# Single replacements in a nanobody directed at a DUF1579 protein

The target was a DUF1579 domain-containing protein from Myxococcota, and the sequence used may represent one domain of it. The binder was a 117-residue nanobody (VHH). Every structure and outcome described here was computed, and none was measured.

Target sequence: MARLIDIASAPTTPFEPTNHHTRLVALAGLWEGQTTTWLDPNAPAEESRIEMRVESVLGGRFLRIQYASVIIGKPHAGEMLVAYEKDEQRYSLAWIDSFHTGSALMLSTGTRAPSVDGAISVLGSYAAGDQRWGWRTVIHPHPERLVIEAVNIAPDGTEYPALKTQLARV

Starting nanobody sequence: EVQLVESGGGLVQPGGSLRLSCVGSGRFFSAPGMGWYRQAPGQEPEFLARIIRPGVKTYADSVKGRFTISRDLAKSTVYLQMDYLKPEDTAVYYCNAGFFGEKKDAWGQGTQVTVSS

Structure prediction before any mutation:
């Protein structure tokens, strides 16, 4: 093998981006900031520093987000792959994280989103004993300020904060 | 692999108290749902209490007001405080843990609780 393959720059057949793909590409770069994590309602939320690399990959088809941080005094890292599915007119997000998903991959999907106005919202779930809870991730894209939030959703629909990550460009 | 070990069971008189502990290994400290079940001989397993990632606690009606679930994420431990114990609480007590993206919970081997005079 003569060269290492880097999917951020690997040649592919041409891709015709929508405005949704264009706004995702605009987020590419290096980011740093803080994550607020809610793990216990009887304790203060945990604050941690986070570093994030965002790349457009496969000719602008997807956004790859890689990050590193600390949670409960332990190193923690993760990755998200964000898509806008042209035929379905919806966002989807695949998530892996050394603390939150462990060895699993969480797939979250949005509803129909033909307009580029507003935030990107996708819904996944997790097992908690014999219950199934929802997990909603919301990305507020902005070229200079990136906010990513998550909430836990109980089976009865009650929402509990989970994460809020606030980032500025490096 | 997650391994769960219960402890704190034993023999106690009616009206007494016990505190059960469940210590986990691996990614137990990140489990979004942790709970306690019990099983008496010849009976189906009974849900008792659960604590979910945001700290929400739920209890079966049969133990509400008498049992309290808690956790210490730094120690990878979940607890069940059992007060005002009755002979009907006699059972093997199991802890369990659920994880993102998985269909099957992890379970401990159980600890015996016997309530008798």
């Amino acid at each position: 093998m003569a060269r290492l393959i880097d999917i951020a720059s690997a040649p592919t057949t041409p891709f015709e981006p929508t405005n949704h793909h264009t706004r995702l590409v605009a987020l590419a770069g290096l980011w740093e900031g803080q994550t607020t994590t809610w793990l216990d309602p009887n304790a203060p939320a945990e604050e941690s520093r986070i570093e994030m690399r965002v790349e457009s990959v496969l000719g602008g088809r997807f956004l790859r987000i890689q990050y590193a941080s600390v949670i409960i005094g332990k190193p923690h890292a993760g990755e998200m792959l964000v898509a806008y599915e042209k035929d379905e007119q919806r966002y989807s997000l695949a998530w892996i994280d050394s603390f939150h998903t462990g060895s699993a991959l969480m797939l979250s999907t949005g509803t129909r989103a033909p307009s580029v106005d507003g935030a990107i919202s996708v819904l996944g779930s997790y097992a908690a004993g014999d219950q199934r809870w929802g997990w909603r991730t919301v990305i507020h894209p902005h070229p200079e300020r990136l906010v990513i939030e998550a909430v836990n959703i109980a089976p009865d629909g009650t929402e509990y904060p989970a994460l809020k990550t606030q980032l500025a460009r490096v | 692999e997650v391994q769960l070990v219960e402890s704190g069971g034993g023999l106690v008189q009616p009206g007494g108290s016990l505190r059960l502990s469940c210590v986990g290994s691996g990614r137990f400290f990140s489990a979004p749902g942790m709970g306690w079940y019990r099983q008496a001989p010849g009976q189906e397993p009974e849900f008792l209490a659960r604590i979910i990632r945001p700290g929400v606690k739920t209890y079966a009606d049969s133990v509400k007001g008498r049992f309290t679930i808690s956790r210490d994420l730094a120690k990878s431990t979940v607890y069940l405080q059992m007060d005002y114990l009755k002979p009907e609480d006699t059972a093997v007590y199991y802890c369990n843990a659920g994880f993102f993206g998985e269909k099957k919970d992890a379970w401990g081997q159980g600890t015996q609780v016997t309530v008798s005079s």

The site on the target combined strand residues, including Lys74, Met106, Tyr126, Ala128, Trp133, Asn152 and Tyr160, with loop residues, including Leu39 to Pro41, Ile72, Phe99 to Thr101 and Gly129. Numbering is sequential along each chain and follows no antibody scheme. Each mutant carried one replacement in the nanobody and was compared with the working design, the best one up to that point.

## Valine 56 to methionine

Replacing valine 56 with methionine moved predicted binding downward. In CDR2, Val56 had rested against the target's Trp133 and Tyr160, whereas the mutant could not be placed reliably. A compact, branched side chain may suit these rings better than a long, flexible one.

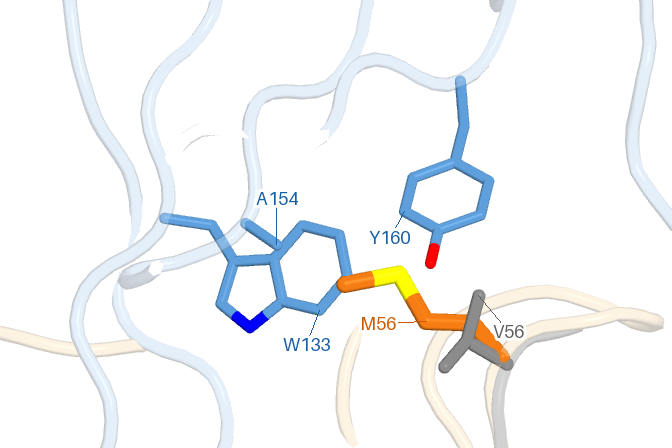
Valine 56 to methionine, overlaid on the earlier pose near Trp133 and Tyr160, with the old side chain gray, the new one orange and target residues blue. In every panel, a dashed line is a polar contact in that particular model; some don't hold up in repeat predictions, and the text doesn't count them.

## Arginine 53 to proline

The arginine 53 to proline mutant was predicted to bind worse than the working design. Arg53, in CDR2, had hydrogen-bonded to the target's His100 and lain against both it and Trp135. The mutant's pose was uncertain, but proline has neither the reach nor the donor groups to reproduce that bond.

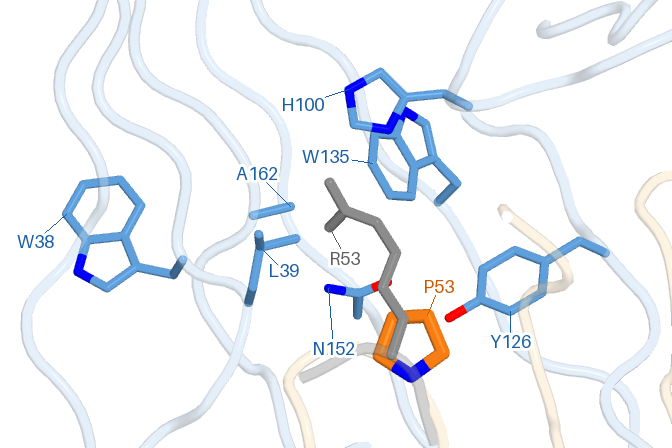
Arginine 53 to proline, with target residues His100, Tyr126 and Trp135.

## Isoleucine 52 to leucine

For isoleucine 52 to leucine, predicted binding was down. Ile52 of CDR2 had contacted the target's Ala128 and Trp133, and no dependable arrangement emerged with leucine. Because the two residues are isomers, the position of the branch probably mattered.

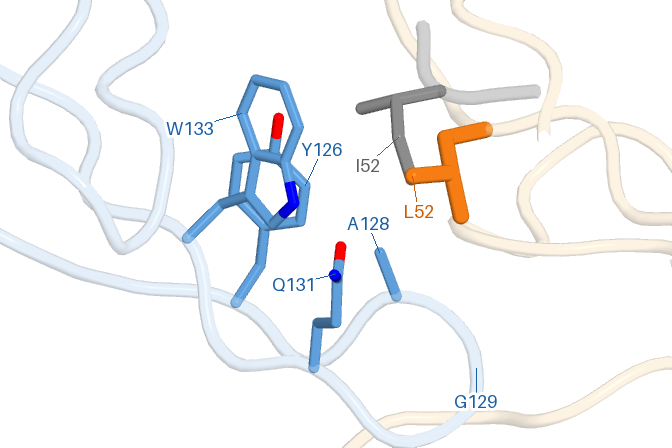
Isoleucine 52 to leucine, with target residues Tyr126, Ala128 and Trp133.

## Arginine 53 to glycine

With arginine 53 changed to glycine, the nanobody was expected to bind less avidly than the working design. Glycine removed the side chain that had reached the target's His100 and Trp135, and the complex was poorly defined. As with proline, loss of those interactions was a plausible cause.

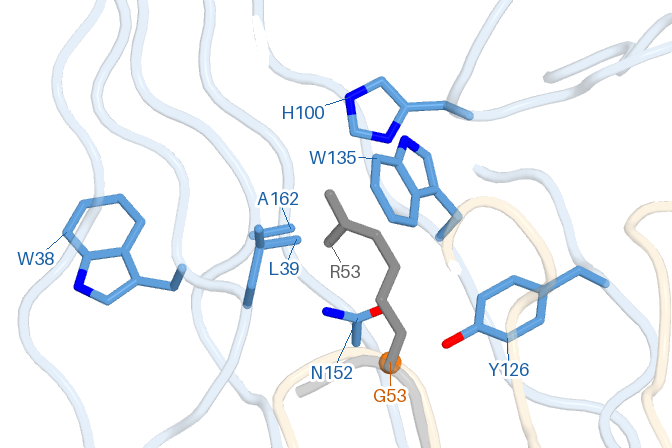
Arginine 53 to glycine, with target residues His100, Trp135 and Asn152.

## Proline 54 to glycine

The computed outcome of proline 54 to glycine was negative for binding. The ring of Pro54, in CDR2, had sat against the target's Trp133, Asn152 and Tyr160; the mutant gave no trustworthy pose. Glycine presumably sacrificed both that contact surface and the stiffness proline gives a loop. The starting sequence remained the working design.

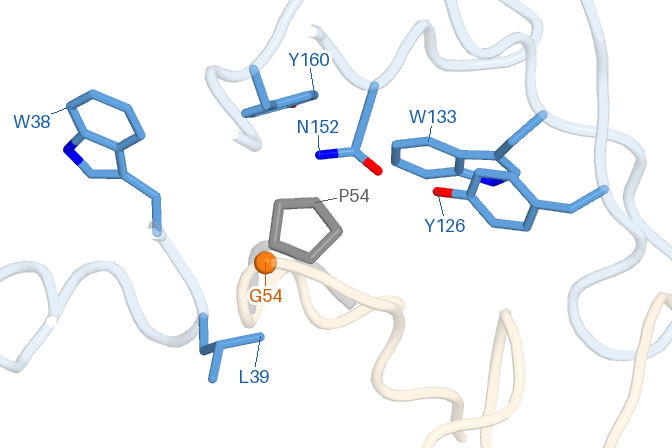
Proline 54 to glycine, overlaid on the earlier pose near target residues Trp133, Asn152 and Tyr160.

## Glycine 98 to glutamine

Glycine 98 to glutamine was classed as strongly affinity-enhancing in the prediction. Gly98, in CDR3, had only grazed the target's Gly129. Glutamine reached across to Ala128 and Gly129 and hydrogen-bonded to the Gly129 backbone. Meanwhile the nanobody's Arg50 lost its salt bridge to the target's Asp130 and settled against Gly129.

Small target residues leave their main chain accessible to an amide side chain, and the new interactions apparently outweighed the lost charge pair. This mutant became the working design.

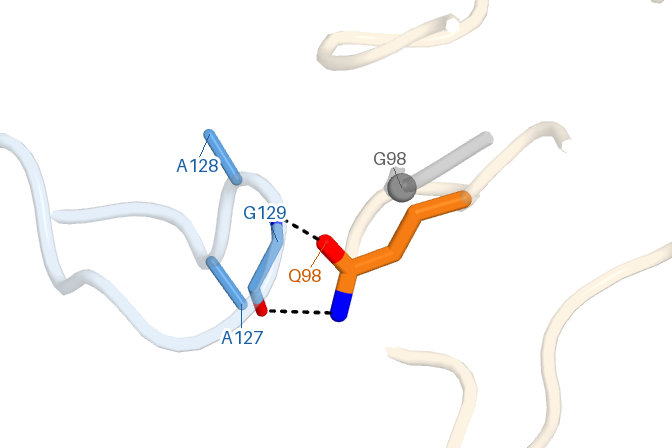
Glycine 98 to glutamine, with target residues Ala127, Ala128 and Gly129.

## Phenylalanine 100 to tryptophan

Replacing phenylalanine 100 with tryptophan lowered predicted binding. Phe100 of CDR3 had nestled among the target's Thr101, Ala104, Leu105, Met106 and Tyr126. Tryptophan kept Thr101, Met106 and Tyr126, but exchanged Ala104 and Leu105 for Trp95, His100 and Trp135. The larger ring may have fitted less comfortably, although the contacts alone did not explain the decline.

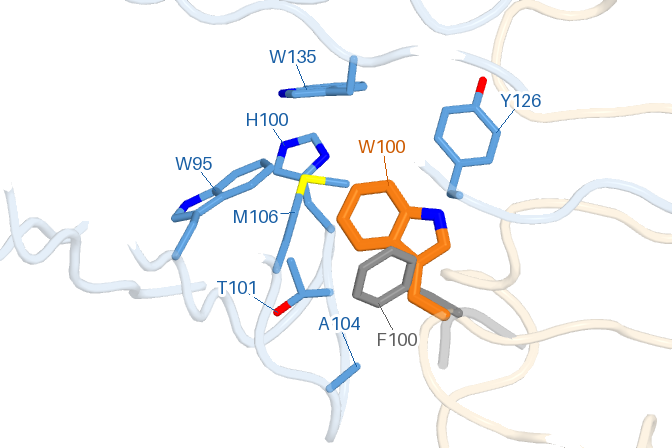
Phenylalanine 100 to tryptophan, with target residues Trp95, Thr101, Ala104, Met106 and Tyr126.

## Phenylalanine 29 to tyrosine

The phenylalanine 29 to tyrosine mutant was predicted to bind better than the working design. In that design, Phe29 of CDR1 lay against the target's Phe99. Tyrosine preserved this aromatic pairing and also met Lys74, a contact that phenylalanine had made in the starting complex. A hydroxyl-bearing ring may suit the boundary between a hydrophobic residue and a charged one, though no new hydrogen bond was seen. Tyr29 was carried forward with Gln98.

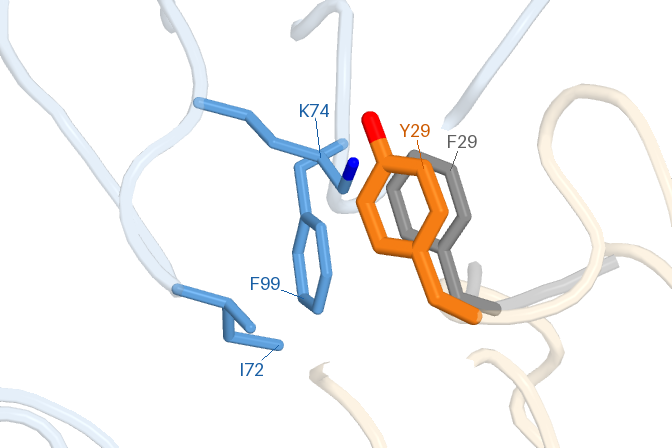
Phenylalanine 29 to tyrosine, with target residues Ile72, Lys74 and Phe99.

## Proline 54 to alanine

For proline 54 to alanine, predicted binding was sharply down. The proline's contacts with the target's Trp133, Asn152 and Tyr160 gave way to an unresolved binding mode. A methyl group seemingly could not supply the ring's shape or backbone restraint, consistent with the glycine result.

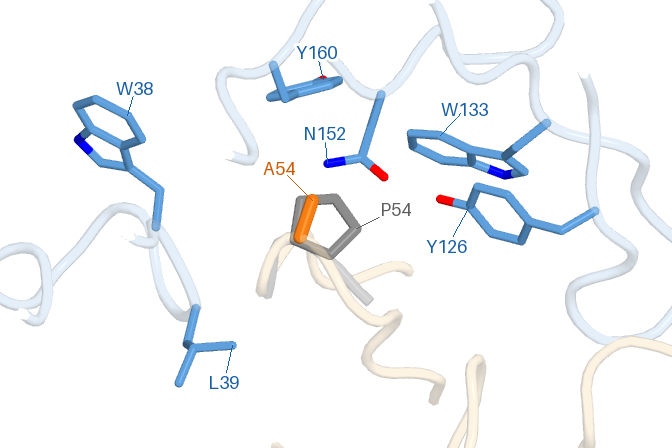
Proline 54 to alanine, with target residues Trp133, Asn152 and Tyr160.

## Glycine 55 to phenylalanine

With glycine 55 changed to phenylalanine, the nanobody was expected to bind far less avidly. Gly55, in CDR2, had skimmed the target's Leu39, Asp40 and Pro41. Phenylalanine pressed against Asp40, Pro41, Trp133 and Tyr160, but the nanobody's Pro32 and Arg53 both lost contact with the target's Tyr126. Arg53 also lost its hydrogen bond to the His100 backbone. The new ring thus appeared to gain local contact by unseating other parts of the interface.

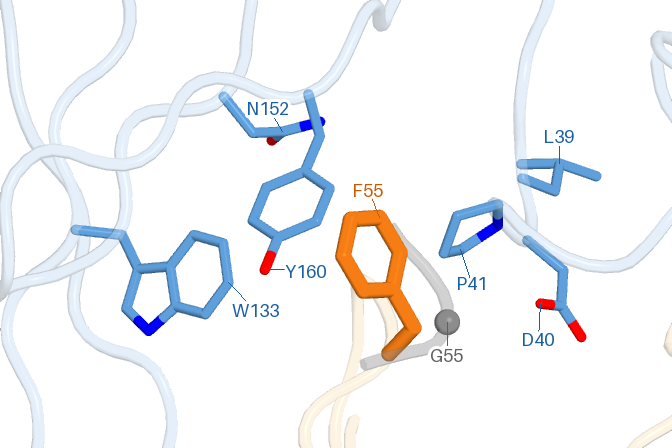
Glycine 55 to phenylalanine, with target residues Leu39, Asp40, Pro41, Trp133 and Tyr160.

## Glycine 55 to serine

The computed outcome of glycine 55 to serine was strongly negative for binding. Where glycine had lightly brushed the target's Leu39 to Pro41 loop, serine left the docking uncertain. Even a small side chain may be too much here, or the turn may need backbone angles that glycine adopts most easily.

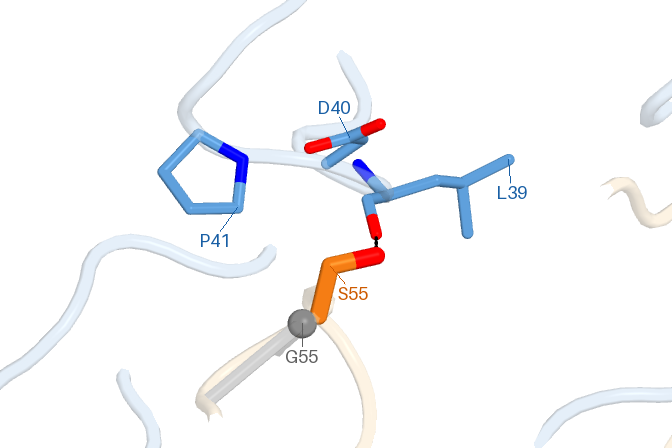
Glycine 55 to serine, with target residues Leu39, Asp40 and Pro41.

## Proline 54 to aspartate

Proline 54 to aspartate was classed as strongly affinity-reducing in the prediction, and no credible placement was found. Like glycine and alanine, aspartate lacked the ring that had met the target's Trp133, Asn152 and Tyr160. A charge beside this largely aromatic surface may have added a further cost.

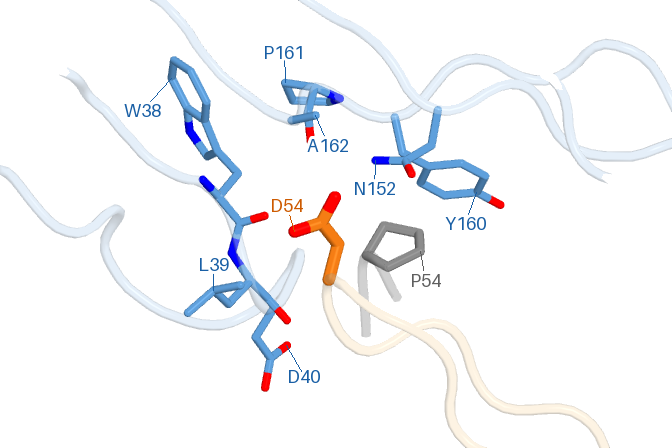
Proline 54 to aspartate, overlaid on the earlier pose near target residues Leu39, Asp40, Asn152 and Tyr160.

## Glycine 55 to tyrosine

Replacing glycine 55 with tyrosine sent predicted binding steeply downward. The mutant could not be positioned with confidence, so nothing definite succeeded glycine's faint contact with the target's Leu39 to Pro41. Together with phenylalanine and serine, this suggested a need for glycine itself, whatever the polarity of the alternative.

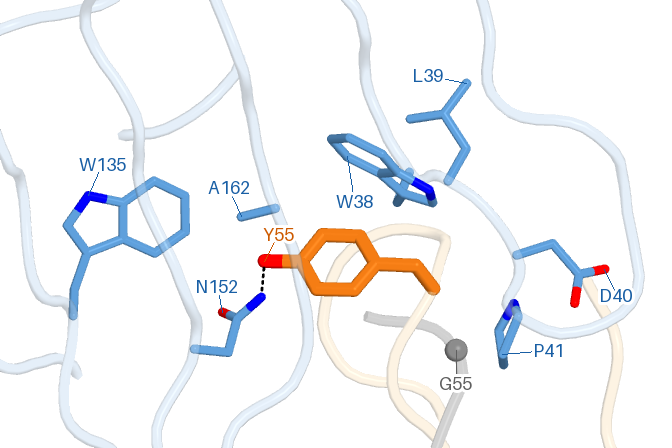
Glycine 55 to tyrosine, with target residues Trp38, Leu39, Asp40 and Pro41.

## Proline 32 to isoleucine

The proline 32 to isoleucine mutant was predicted to bind much better than the working design. Pro32, in CDR1, had touched the target's Tyr126, and isoleucine extended that contact to Ala128. The nanobody's Tyr29 also gained the target's Ile72, while Arg53 moved away from Tyr126 and Trp135. A branched aliphatic side chain probably covered this hydrophobic stretch of strand more fully. Ile32 joined Tyr29 and Gln98 in the working design.

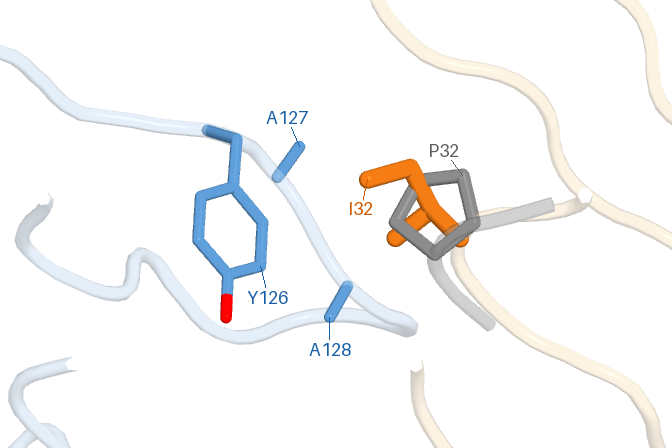
Proline 32 to isoleucine, with target residues Tyr126, Ala127 and Ala128.

## Arginine 53 to aspartate

For arginine 53 to aspartate, predicted binding was far lower. Arg53 had lain against the target's Phe99 and His100, hydrogen-bonding to both the side chain and the backbone of His100. Aspartate made only marginal contact with Leu39, Trp133 and Asn152, and the nanobody's Gln98 lost the target's Ala128. Aspartate, proline and glycine all lack arginine's length and side-chain donors, which likely accounted for their shared direction.

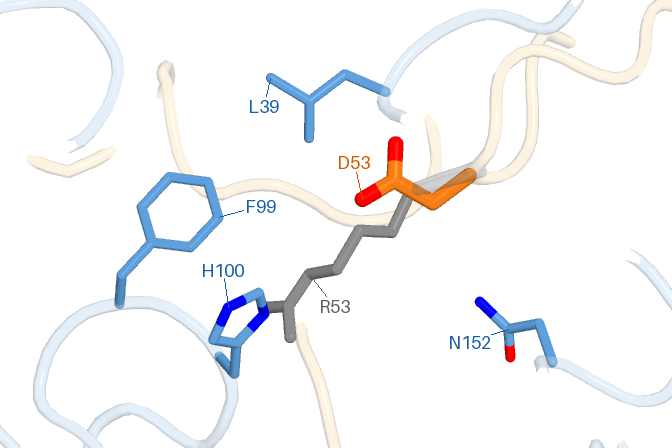
Arginine 53 to aspartate, with target residues Leu39, Phe99, His100 and Asn152.

## Isoleucine 32 to phenylalanine

With isoleucine 32 changed to phenylalanine, the nanobody was expected to bind much less avidly. Phenylalanine touched the same target residues, Tyr126 and Ala128, but its neighbors lost contacts: the nanobody's Ile52 and Gln98 left Ala128, and Arg50 left Gly129. The ring seemed to crowd a surface shared by all three CDRs, and Ile32 was retained.

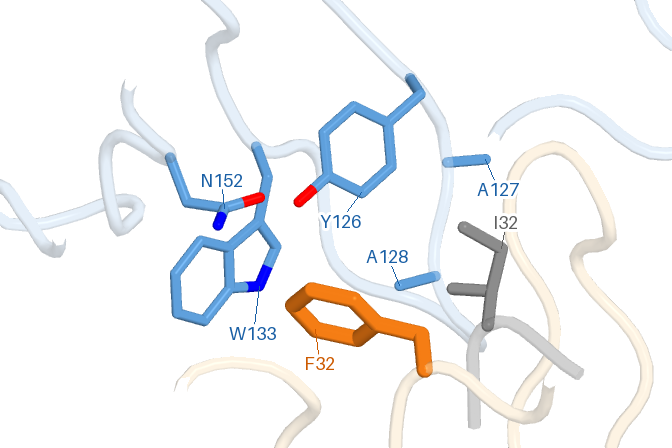
Isoleucine 32 to phenylalanine, with target residues Tyr126, Ala128 and Trp133.

## Final design

The best design carried phenylalanine 29 to tyrosine, proline 32 to isoleucine and glycine 98 to glutamine. Its interface was modelled with confidence, and its predicted binding was far better than that of the starting nanobody.

Final nanobody sequence: EVQLVESGGGLVQPGGSLRLSCVGSGRFYSAIGMGWYRQAPGQEPEFLARIIRPGVKTYADSVKGRFTISRDLAKSTVYLQMDYLKPEDTAVYYCNAQFFGEKKDAWGQGTQVTVSS

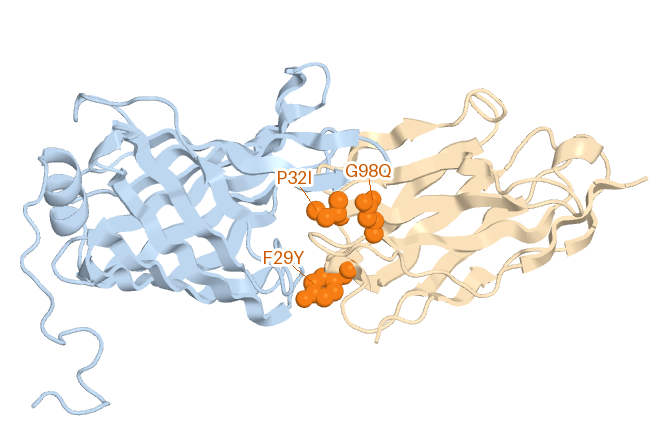
The whole final complex, with the target pale blue, the nanobody pale orange and the side chains that differ from the start as orange spheres.

## What the target wants from a binder

The predictions favored close but uncrowded coverage of the target's Tyr126 to Gly129 segment. This came from branched aliphatic side chains at nanobody positions 32 and 52, isoleucine in both cases, and from a glutamine at 98 that hydrogen-bonded to the target backbone. On the flanks, they favored tyrosine at 29 against the target's Ile72, Lys74 and Phe99, and phenylalanine at 100 against Thr101, Ala104 to Met106 and Tyr126.

In CDR2, they favored the original residues: Arg53 for hydrogen bonds to the target's His100, Pro54 and Val56 for compact contact around Trp133, and Gly55, whose backbone hydrogen-bonded to that of the target's Leu39 in the final model. The nanobody's framework residues Arg71 and Leu73 also contacted Leu39 but were not varied.

The predictions disfavored larger rings at 32 and 100, leucine at 52, methionine at 56, short side chains at 53, loss of the proline at 54 and every side chain tried at 55. Added contact tended to help where the neighboring residues largely kept their hold, and to hurt where it displaced them.